Engineer: The target is the Methyltransferase type 12 domain-containing protein from Cytophagales, possibly just one domain of it.

Target sequence: MKNLKTFTFTIVLCLLGATYAIAQYKSDDWKDRDKWQKVPQLLKAMNIRPGAKVADVGCHQGYMTMHLAKAVGKTGKVYGVDLNTYRLDALKEEAIEQGYNNIVTIKGEENDPLLPTGKLDAIIMIDTYHHILEKPLKYLKKLKKALKPGGRLVIVESIRTYRKQLSRDEQKEKHNLDIGFVRYDFKKVGLIPADFKYPLTRWKNKKEVWVWYLAGVKPKEGSR

Starting minibinder: MDELIEELLEIYNALSKRMFRVLVNEYDGLSEEDQREFFSLFETVNEIIYNLEVLREERREAKA

The two are predicted to dock like this:
């Protein structure tokens, strides 16, 4: 009988240690993505601070959403926006497993992210903006409207080096978009291009695939 | 070598920032030919920066 209490205590300690280790990524694909995506530089481009309210537009199953949730902390908030409810449900499950309570999912519309007006410090779109080609300026205006004055929109896209001479529509067909088109769109809607990396990195370390970002700032009141 | 890399990064980053201000403020007023030439130079400068950053990271990893 005397060893039963010691055995039970040891089992509880082992279980506590195991639950601590559960906070890791579910998938080796996300661990590999961390090696090339340059998330710390993207967080800096977004000007992320603890307590910030931010959005991941085109969040998929939540890779970037989890990084944002950690970066903004318990007092911050992350909106994960996607068209696909299966992806959003997977994101919610991952948030629970990692212990995040600061994530809200939004089922957006093809032409409207449905973000709250004037509430966001920053928005990021990774590999998503090139899909919004019929009315990209209208979509950008919706994103700008969601930003606080001085808030940032960060677009992250890729371009293969031998496709840079193609038209915008030809690049879209191949799931690419070069930075010049996004710079132009930002200016057309009154987002001020403020920061960039071109390239930021290579997609999965492939030399011919440039991954870049462009950051645009919503003007502060009276700065126009 | 490490000091040289940092000095070159400082120079090229300053150049890239100045060229980015041209992209924001003046580029759309350039002729189409001048736009192509300027953007090509901007790409070259930024590719140099990226290659220096990769070299710096490789040397740091080799010393770790």
């Amino acid at each position: 009988m005397k060893n039963l209490k010691t055995f039970t205590f040891t089992i509880v300690l082992c279980l506590l240690g195991a639950t601590y280790a559960i906070a890791q990524y579910k998938s080796d694909d996300w661990k590999d993505r961390d090696k090339w995506q340059k998330v710390p530089q993207l967080l800096k481009a977004m000007n992320i601070r603890p307590g910030a309210k931010v959005a991941d537009v085109g969040c998929h199953q939540g890779y970037m959403t989890m990084h944002l949730a950690k970066a903004v902390g318990k007092t911050g908030k992350v909106y994960g926006v996607d068209l696909n409810t299966y992806r959003l449900d997977a994101l919610k499950e991952e948030a629970i497993e990692q212990g995040y309570n600061n994530i809200v999912t939004i089922k957006g519309e093809e032409n409207d992210p449905l973000l709250p007006t004037g509430k966001l410090d920053a928005i990021i779109m990774i590999d998503t903006y090139h899909h919004i080609l019929e009315k990209p300026l209208k979509y950008l205006k919706k994103l700008k409207k969601a930003l606080k004055p001085g808030g940032r929109l960060v677009i992250v896209e890729s371009i293969r080096t031998y496709r840079k001479q193609l038209s915008r529509d030809e690049q879209k067909e191949k799931h690419n978009l070069d930075i010049g088109f996004v710079r132009y769109d930002f200016k057309k809607v009154g987002l001020i291009p403020a920061d960039f990396k071109y390239p930021l990195t290579r997609w999965k370390n492939k030399k011919e695939v440039w991954v870049w970002y462009l950051a645009g700032v919503k003007p502060k009141e009276g700065s126009r | 070598m490490d000091e040289l890399i940092e000095e070159l990064l400082e120079i090229y980053n300053a150049l890239s920032k100045r060229m980015f201000r041209v992209l924001v403020n003046e580029y759309d007023g350039l002729s189409e030919e001048d736009q192509r030439e300027f953007f090509s130079l901007f790409e070259t400068v930024n590719e140099i920066i990226y290659n220096l950053e990769v070299l710096r990271e490789e040397r740091r990893e080799a010393k770790a």

Analyst: All structures and effects on binding here are computed, not measured.

Engineer: Start with Phe20→Tyr, in the binder's first helix. Does it help, hurt or make no difference?

Analyst: It is predicted to hurt badly, so the starting design remains the reference, our best so far. Phe20 nestles against the target's Pro193, Ala194, Phe196 and Leu214, a largely nonpolar strand surface. With tyrosine, the binder cannot be placed reliably. The added hydroxyl may suit this patch poorly, but there are no trustworthy new contacts to check.

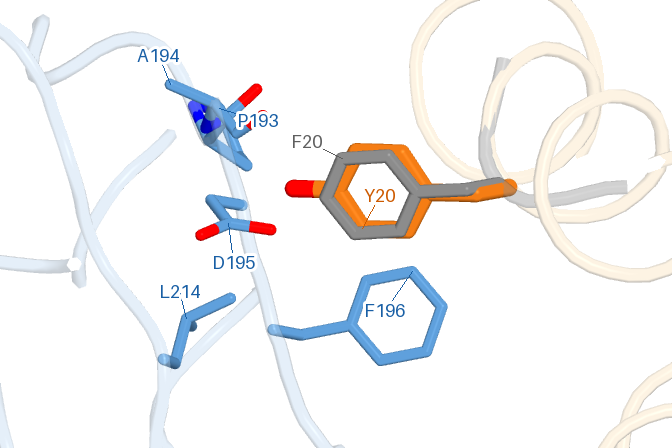
Phe20→Tyr near the target's Pro193, Ala194, Phe196 and Leu214, with the old side chain gray, the new one orange and target residues blue. These views use one predicted model apiece and draw its polar contacts as dashes; the text counts only contacts that most of the models share.

Engineer: Does Val24→Pro, in the same helix, weaken or strengthen the grip?

Analyst: Neither: the modelled grip is essentially unchanged, and we keep valine. Val24 touches the target's Pro193 and makes a backbone hydrogen bond to Lys187, whereas proline has no consistent contact. The binder also loses its Asp28 salt bridge to Arg183 and its Glu43 hydrogen bond to Tyr198. Its Phe20 trades Ala194 for Ile179 and Arg183, which may compensate.

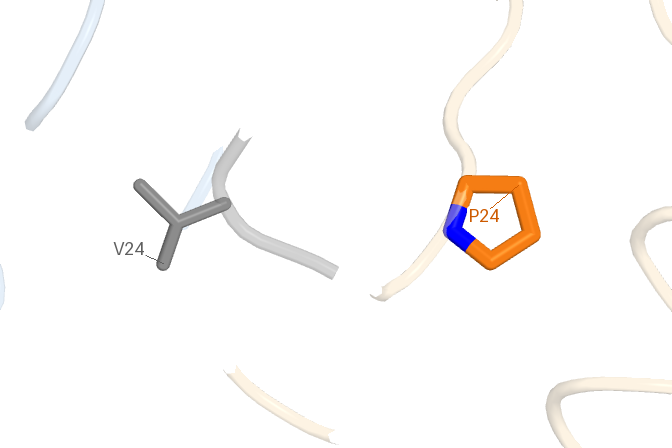
Val24→Pro with the old binder laid onto the new pose and no target residue close enough to draw.

Engineer: Which way does binding move with Ile49→Val, in the second helix?

Analyst: Upward: predicted binding improves, and this becomes the reference. Both side chains only graze the target's Lys197, so the contacts don't explain the gain.

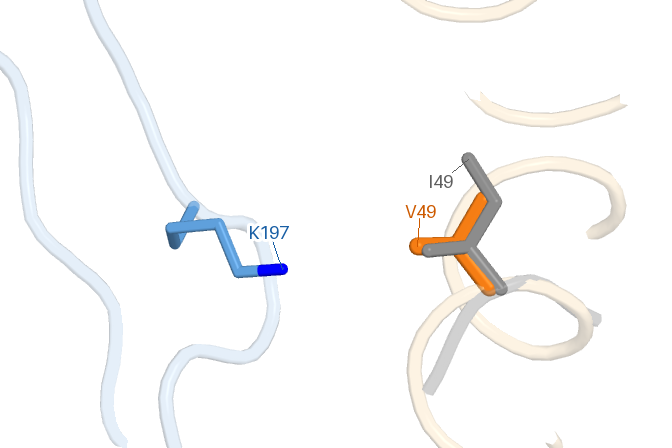
Ile49→Val beside the target's Lys197.

Engineer: Should I expect Glu43→Asp, also in the second helix, to boost binding?

Analyst: No, expect about the same, so glutamate stays. Glu43 forms a salt bridge with the target's Lys164 and a hydrogen bond with Tyr198, while lying near the like-charged Asp178. The shorter aspartate keeps both bonds, is no longer close to Asp178, and touches Trp210. The binder's Asn46 also picks up Tyr198. Preserving the polar links probably makes the swap tolerable here.

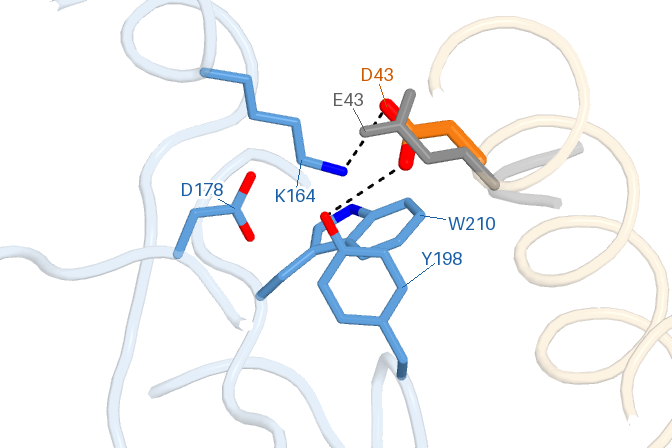
Glu43→Asp among the target's Lys164, Asp178, Tyr198 and Trp210.

Engineer: What does Tyr50→Phe, further along that helix, mean for target engagement?

Analyst: Predicted engagement is about the same, and the reference stands. Either ring lies against the target's Pro199, Leu200, Thr201 and Arg202, where a loop runs into a strand. The hydroxyl therefore seems dispensable.

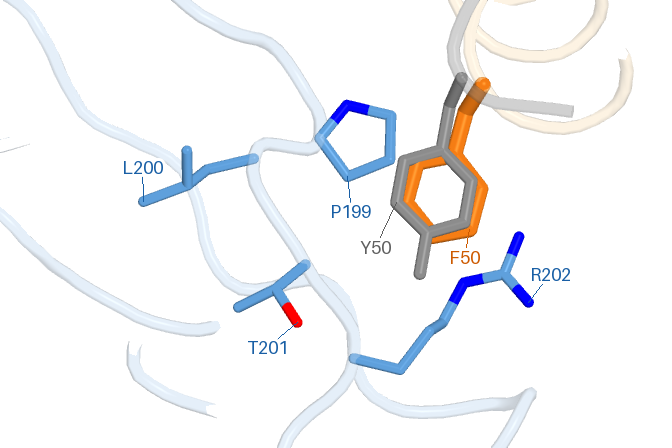
Tyr50→Phe against the target's Pro199, Leu200, Thr201 and Arg202.

Engineer: How would you rate Leu23→Trp, in the first helix?

Analyst: It helps greatly in the prediction, and joins Val49 in the new reference. Leu23 rests against Arg183, on a target helix, and makes a backbone hydrogen bond to it. Tryptophan keeps both interactions and also reaches Ile179. Its broad ring plausibly covers more nonpolar surface, including the arginine's hydrocarbon stem. The gain comes even though the binder's Phe39 loses touch with Ile179 and its Phe42 with Tyr198.

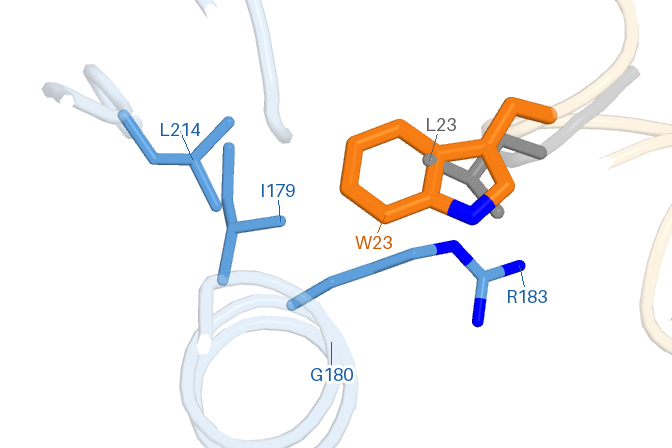
Leu23→Trp near the target's Ile179, Gly180, Arg183 and Leu214.

Engineer: Would Asn46→Glu, in the second helix, tighten or loosen the hold?

Analyst: It loosens the modelled hold, so we keep asparagine. Both residues touch the target's Phe196, but glutamate brings a negative charge to that aromatic surface without gaining a salt bridge. That may be the cost, along with the binder's Phe20 losing contact with Leu214.

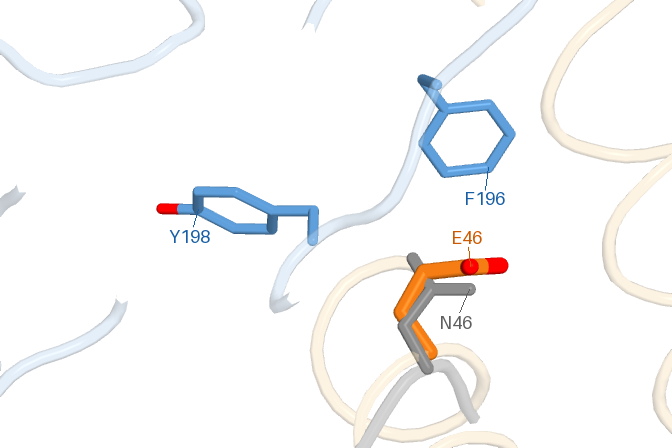
Asn46→Glu near the target's Phe196 and Tyr198.

Engineer: With Val49 and Trp23 in place, in which direction does Phe20→Tyr take binding?

Analyst: Sharply downward in the prediction, so Phe20 stays. In the reference it touches the target's Pro193 through Phe196, plus Leu214. Tyrosine forms hydrogen bonds to the backbone of Pro193, Ala194 and Asp195, but loses Leu214. I infer that those bonds cannot repay the disturbed nonpolar fit and the cost of removing water from a hydroxyl.

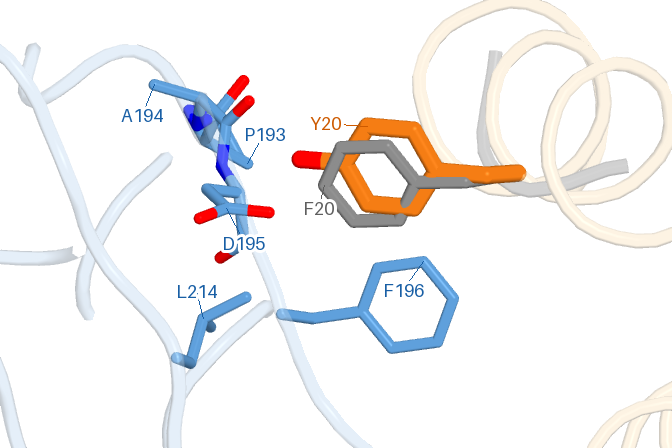
Phe20→Tyr beside the target's Pro193, Ala194, Asp195, Phe196 and Leu214.

Engineer: Is a boost likely from Glu43→Asp on this reference?

Analyst: No, expect a decline, and glutamate stays. Aspartate keeps the salt bridge to the target's Lys164 and touches Trp210, but loses both its packing and its hydrogen bond with Tyr198. The binder's Glu47 also loses its salt bridge to Arg202. The same change was neutral before Trp23, when the Tyr198 bond survived, so the shorter reach may matter only in some settings.

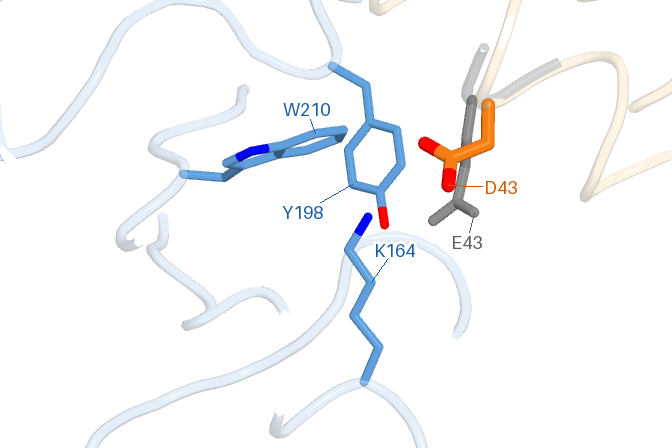
Glu43→Asp near the target's Lys164, Tyr198 and Trp210.

Engineer: What do you predict for engagement with Ser16→Arg, in the first helix?

Analyst: Probably weaker engagement, so the reference is unchanged. Serine just brushes the target's Phe196, while arginine leans against it and hydrogen-bonds to its backbone. The binder's Val24 also gains a backbone bond to Arg183, and its Asn46 reaches Tyr198. These gains don't explain the decline, though a bulky positive group near the target's Lys197 could be unfavorable.

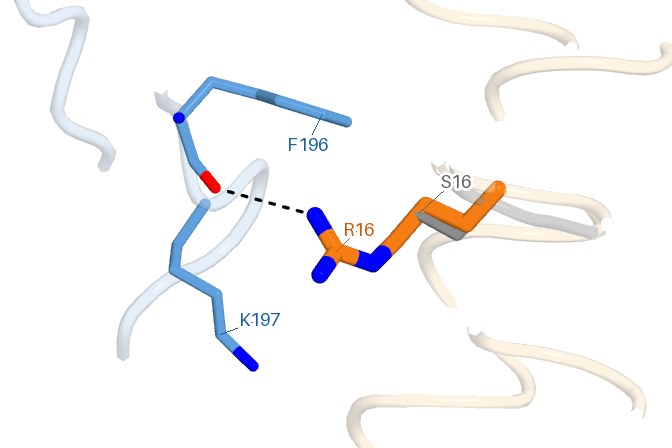
Ser16→Arg beside the target's Phe196 and Lys197.

Engineer: Is Asp28→Leu, later in that helix, helpful, harmful or neutral?

Analyst: Harmful, by the prediction, and we keep aspartate. Asp28 forms salt bridges with Arg183 and Lys187 on the target helix. Leucine merely touches Lys187, and losing the charge pairing is the likely cost. The binder's Val24 also switches its backbone bond from Lys187 to Arg183, and its Phe20 loses Leu214.

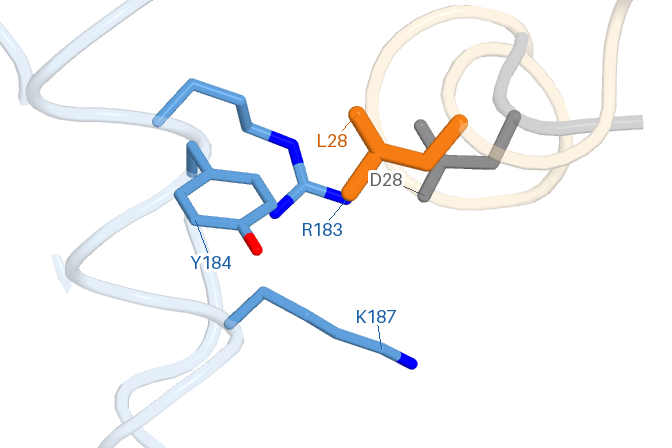
Asp28→Leu near the target's Arg183, Tyr184 and Lys187.

Engineer: Does the grip get stronger or weaker with Phe42→Lys, in the second helix?

Analyst: The predicted grip is far weaker, so this change is dropped. Phe42 meets the target's Phe196, one aromatic ring against another. With lysine, no dependable bound arrangement emerges. Replacing the ring with a flexible, charged chain probably disrupts the nonpolar center of the interface.

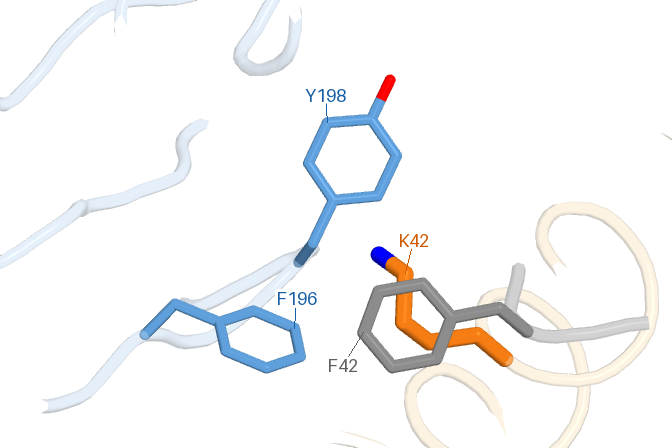
Phe42→Lys near the target's Phe196 and Tyr198.

Engineer: Does binding go up or down with Phe20→Leu?

Analyst: Modelled binding goes far down, and Phe20 stays. Leucine still touches the target's Ala194 and Phe196, but gives up Pro193, Asp195 and Leu214. The binder's Val24 also loses its backbone bond to Lys187. Taken with the tyrosine steps, this suggests the site needs a side chain both large enough to span it and nonpolar at its tip.

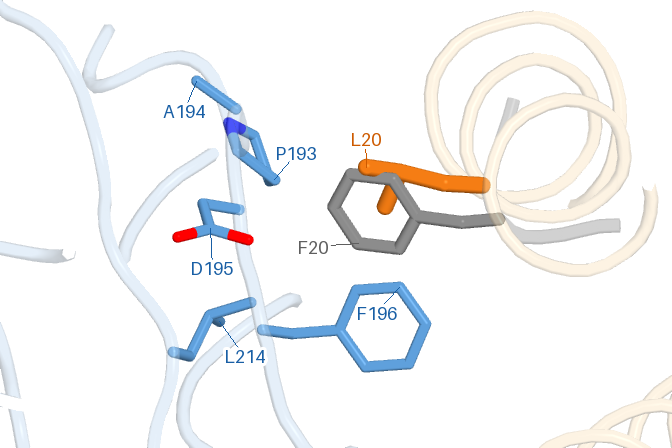
Phe20→Leu beside the target's Pro193, Ala194, Asp195, Phe196 and Leu214.

Engineer: Should I expect a gain from Glu47→Lys, in the second helix?

Analyst: No, expect little difference, and the reference stands. Lysine loses glutamate's salt bridge with the target's Arg202 but still lies against Trp210. That bridge seems to contribute little, so its loss is also an unlikely explanation for the decline with Asp43.

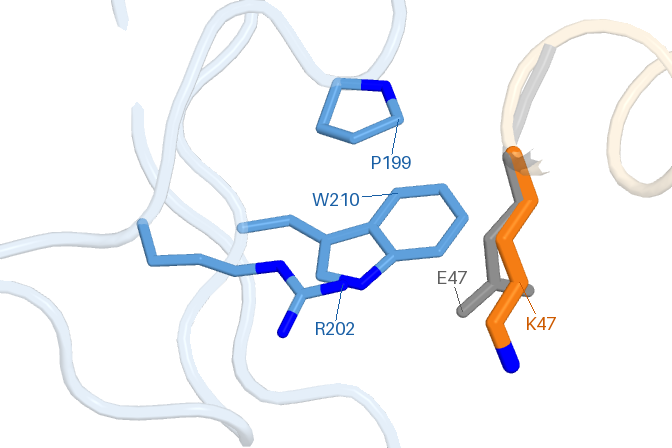
Glu47→Lys near the target's Pro199, Arg202 and Trp210.

Engineer: How is engagement likely to respond to Tyr12→Phe, in the first helix?

Analyst: Predicted engagement hardly moves, so tyrosine stays. Neither residue makes a lasting contact with the target, which probably explains why the hydroxyl matters so little.

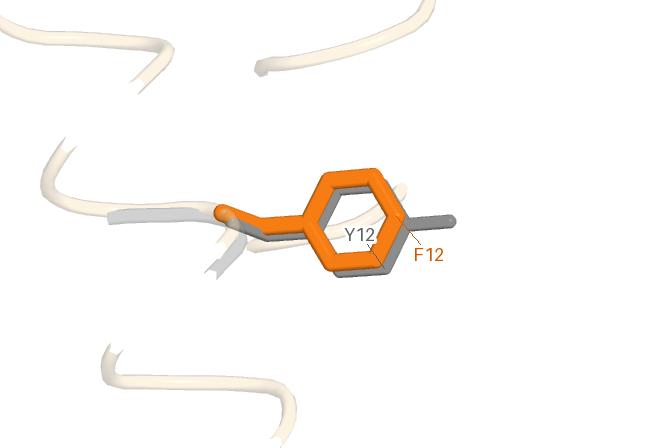
Tyr12→Phe, with no target residue close enough to draw.

Engineer: Which design comes out best overall?

Analyst: The one carrying Ile49→Val and Leu23→Trp. It is predicted to bind far better than the start, with a confidently modelled interface.

Final sequence: MDELIEELLEIYNALSKRMFRVWVNEYDGLSEEDQREFFSLFETVNEIVYNLEVLREERREAKA

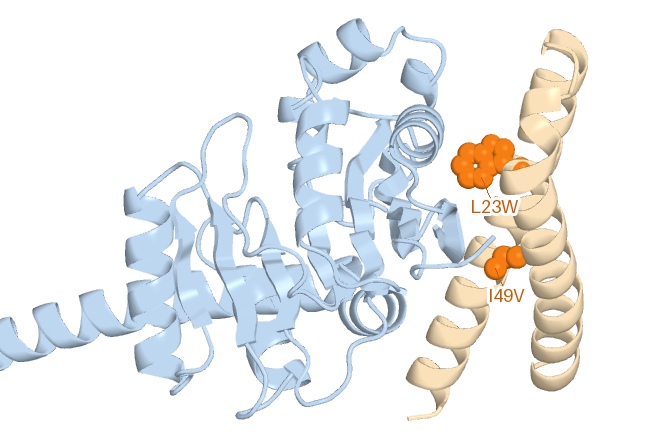
The whole final complex, with the target pale blue, the binder pale orange and the side chains that differ from the start as orange spheres.

Engineer: So what does this target want from a binder?

Analyst: The predictions favor a nonpolar center around the target's Phe196, supplied by the binder's Phe20 and Phe42, with Trp23 covering the target's Ile179 and Arg183. Around it, they favor acids that reach the target's positive residues: Asp28 for Arg183 and Lys187, and Glu43 for Lys164, with enough length to meet Tyr198 too. Either aromatic tested suits binder position 50, position 47 tolerates charge reversal, and valine is preferred to isoleucine at 49 for unclear reasons.

They disfavor a smaller or hydroxyl-bearing residue at binder position 20 and removing the acid at 28. They also disfavor the charges tried next to the target's Phe196, at binder positions 16, 42 and 46, even when a new hydrogen bond comes with the charge.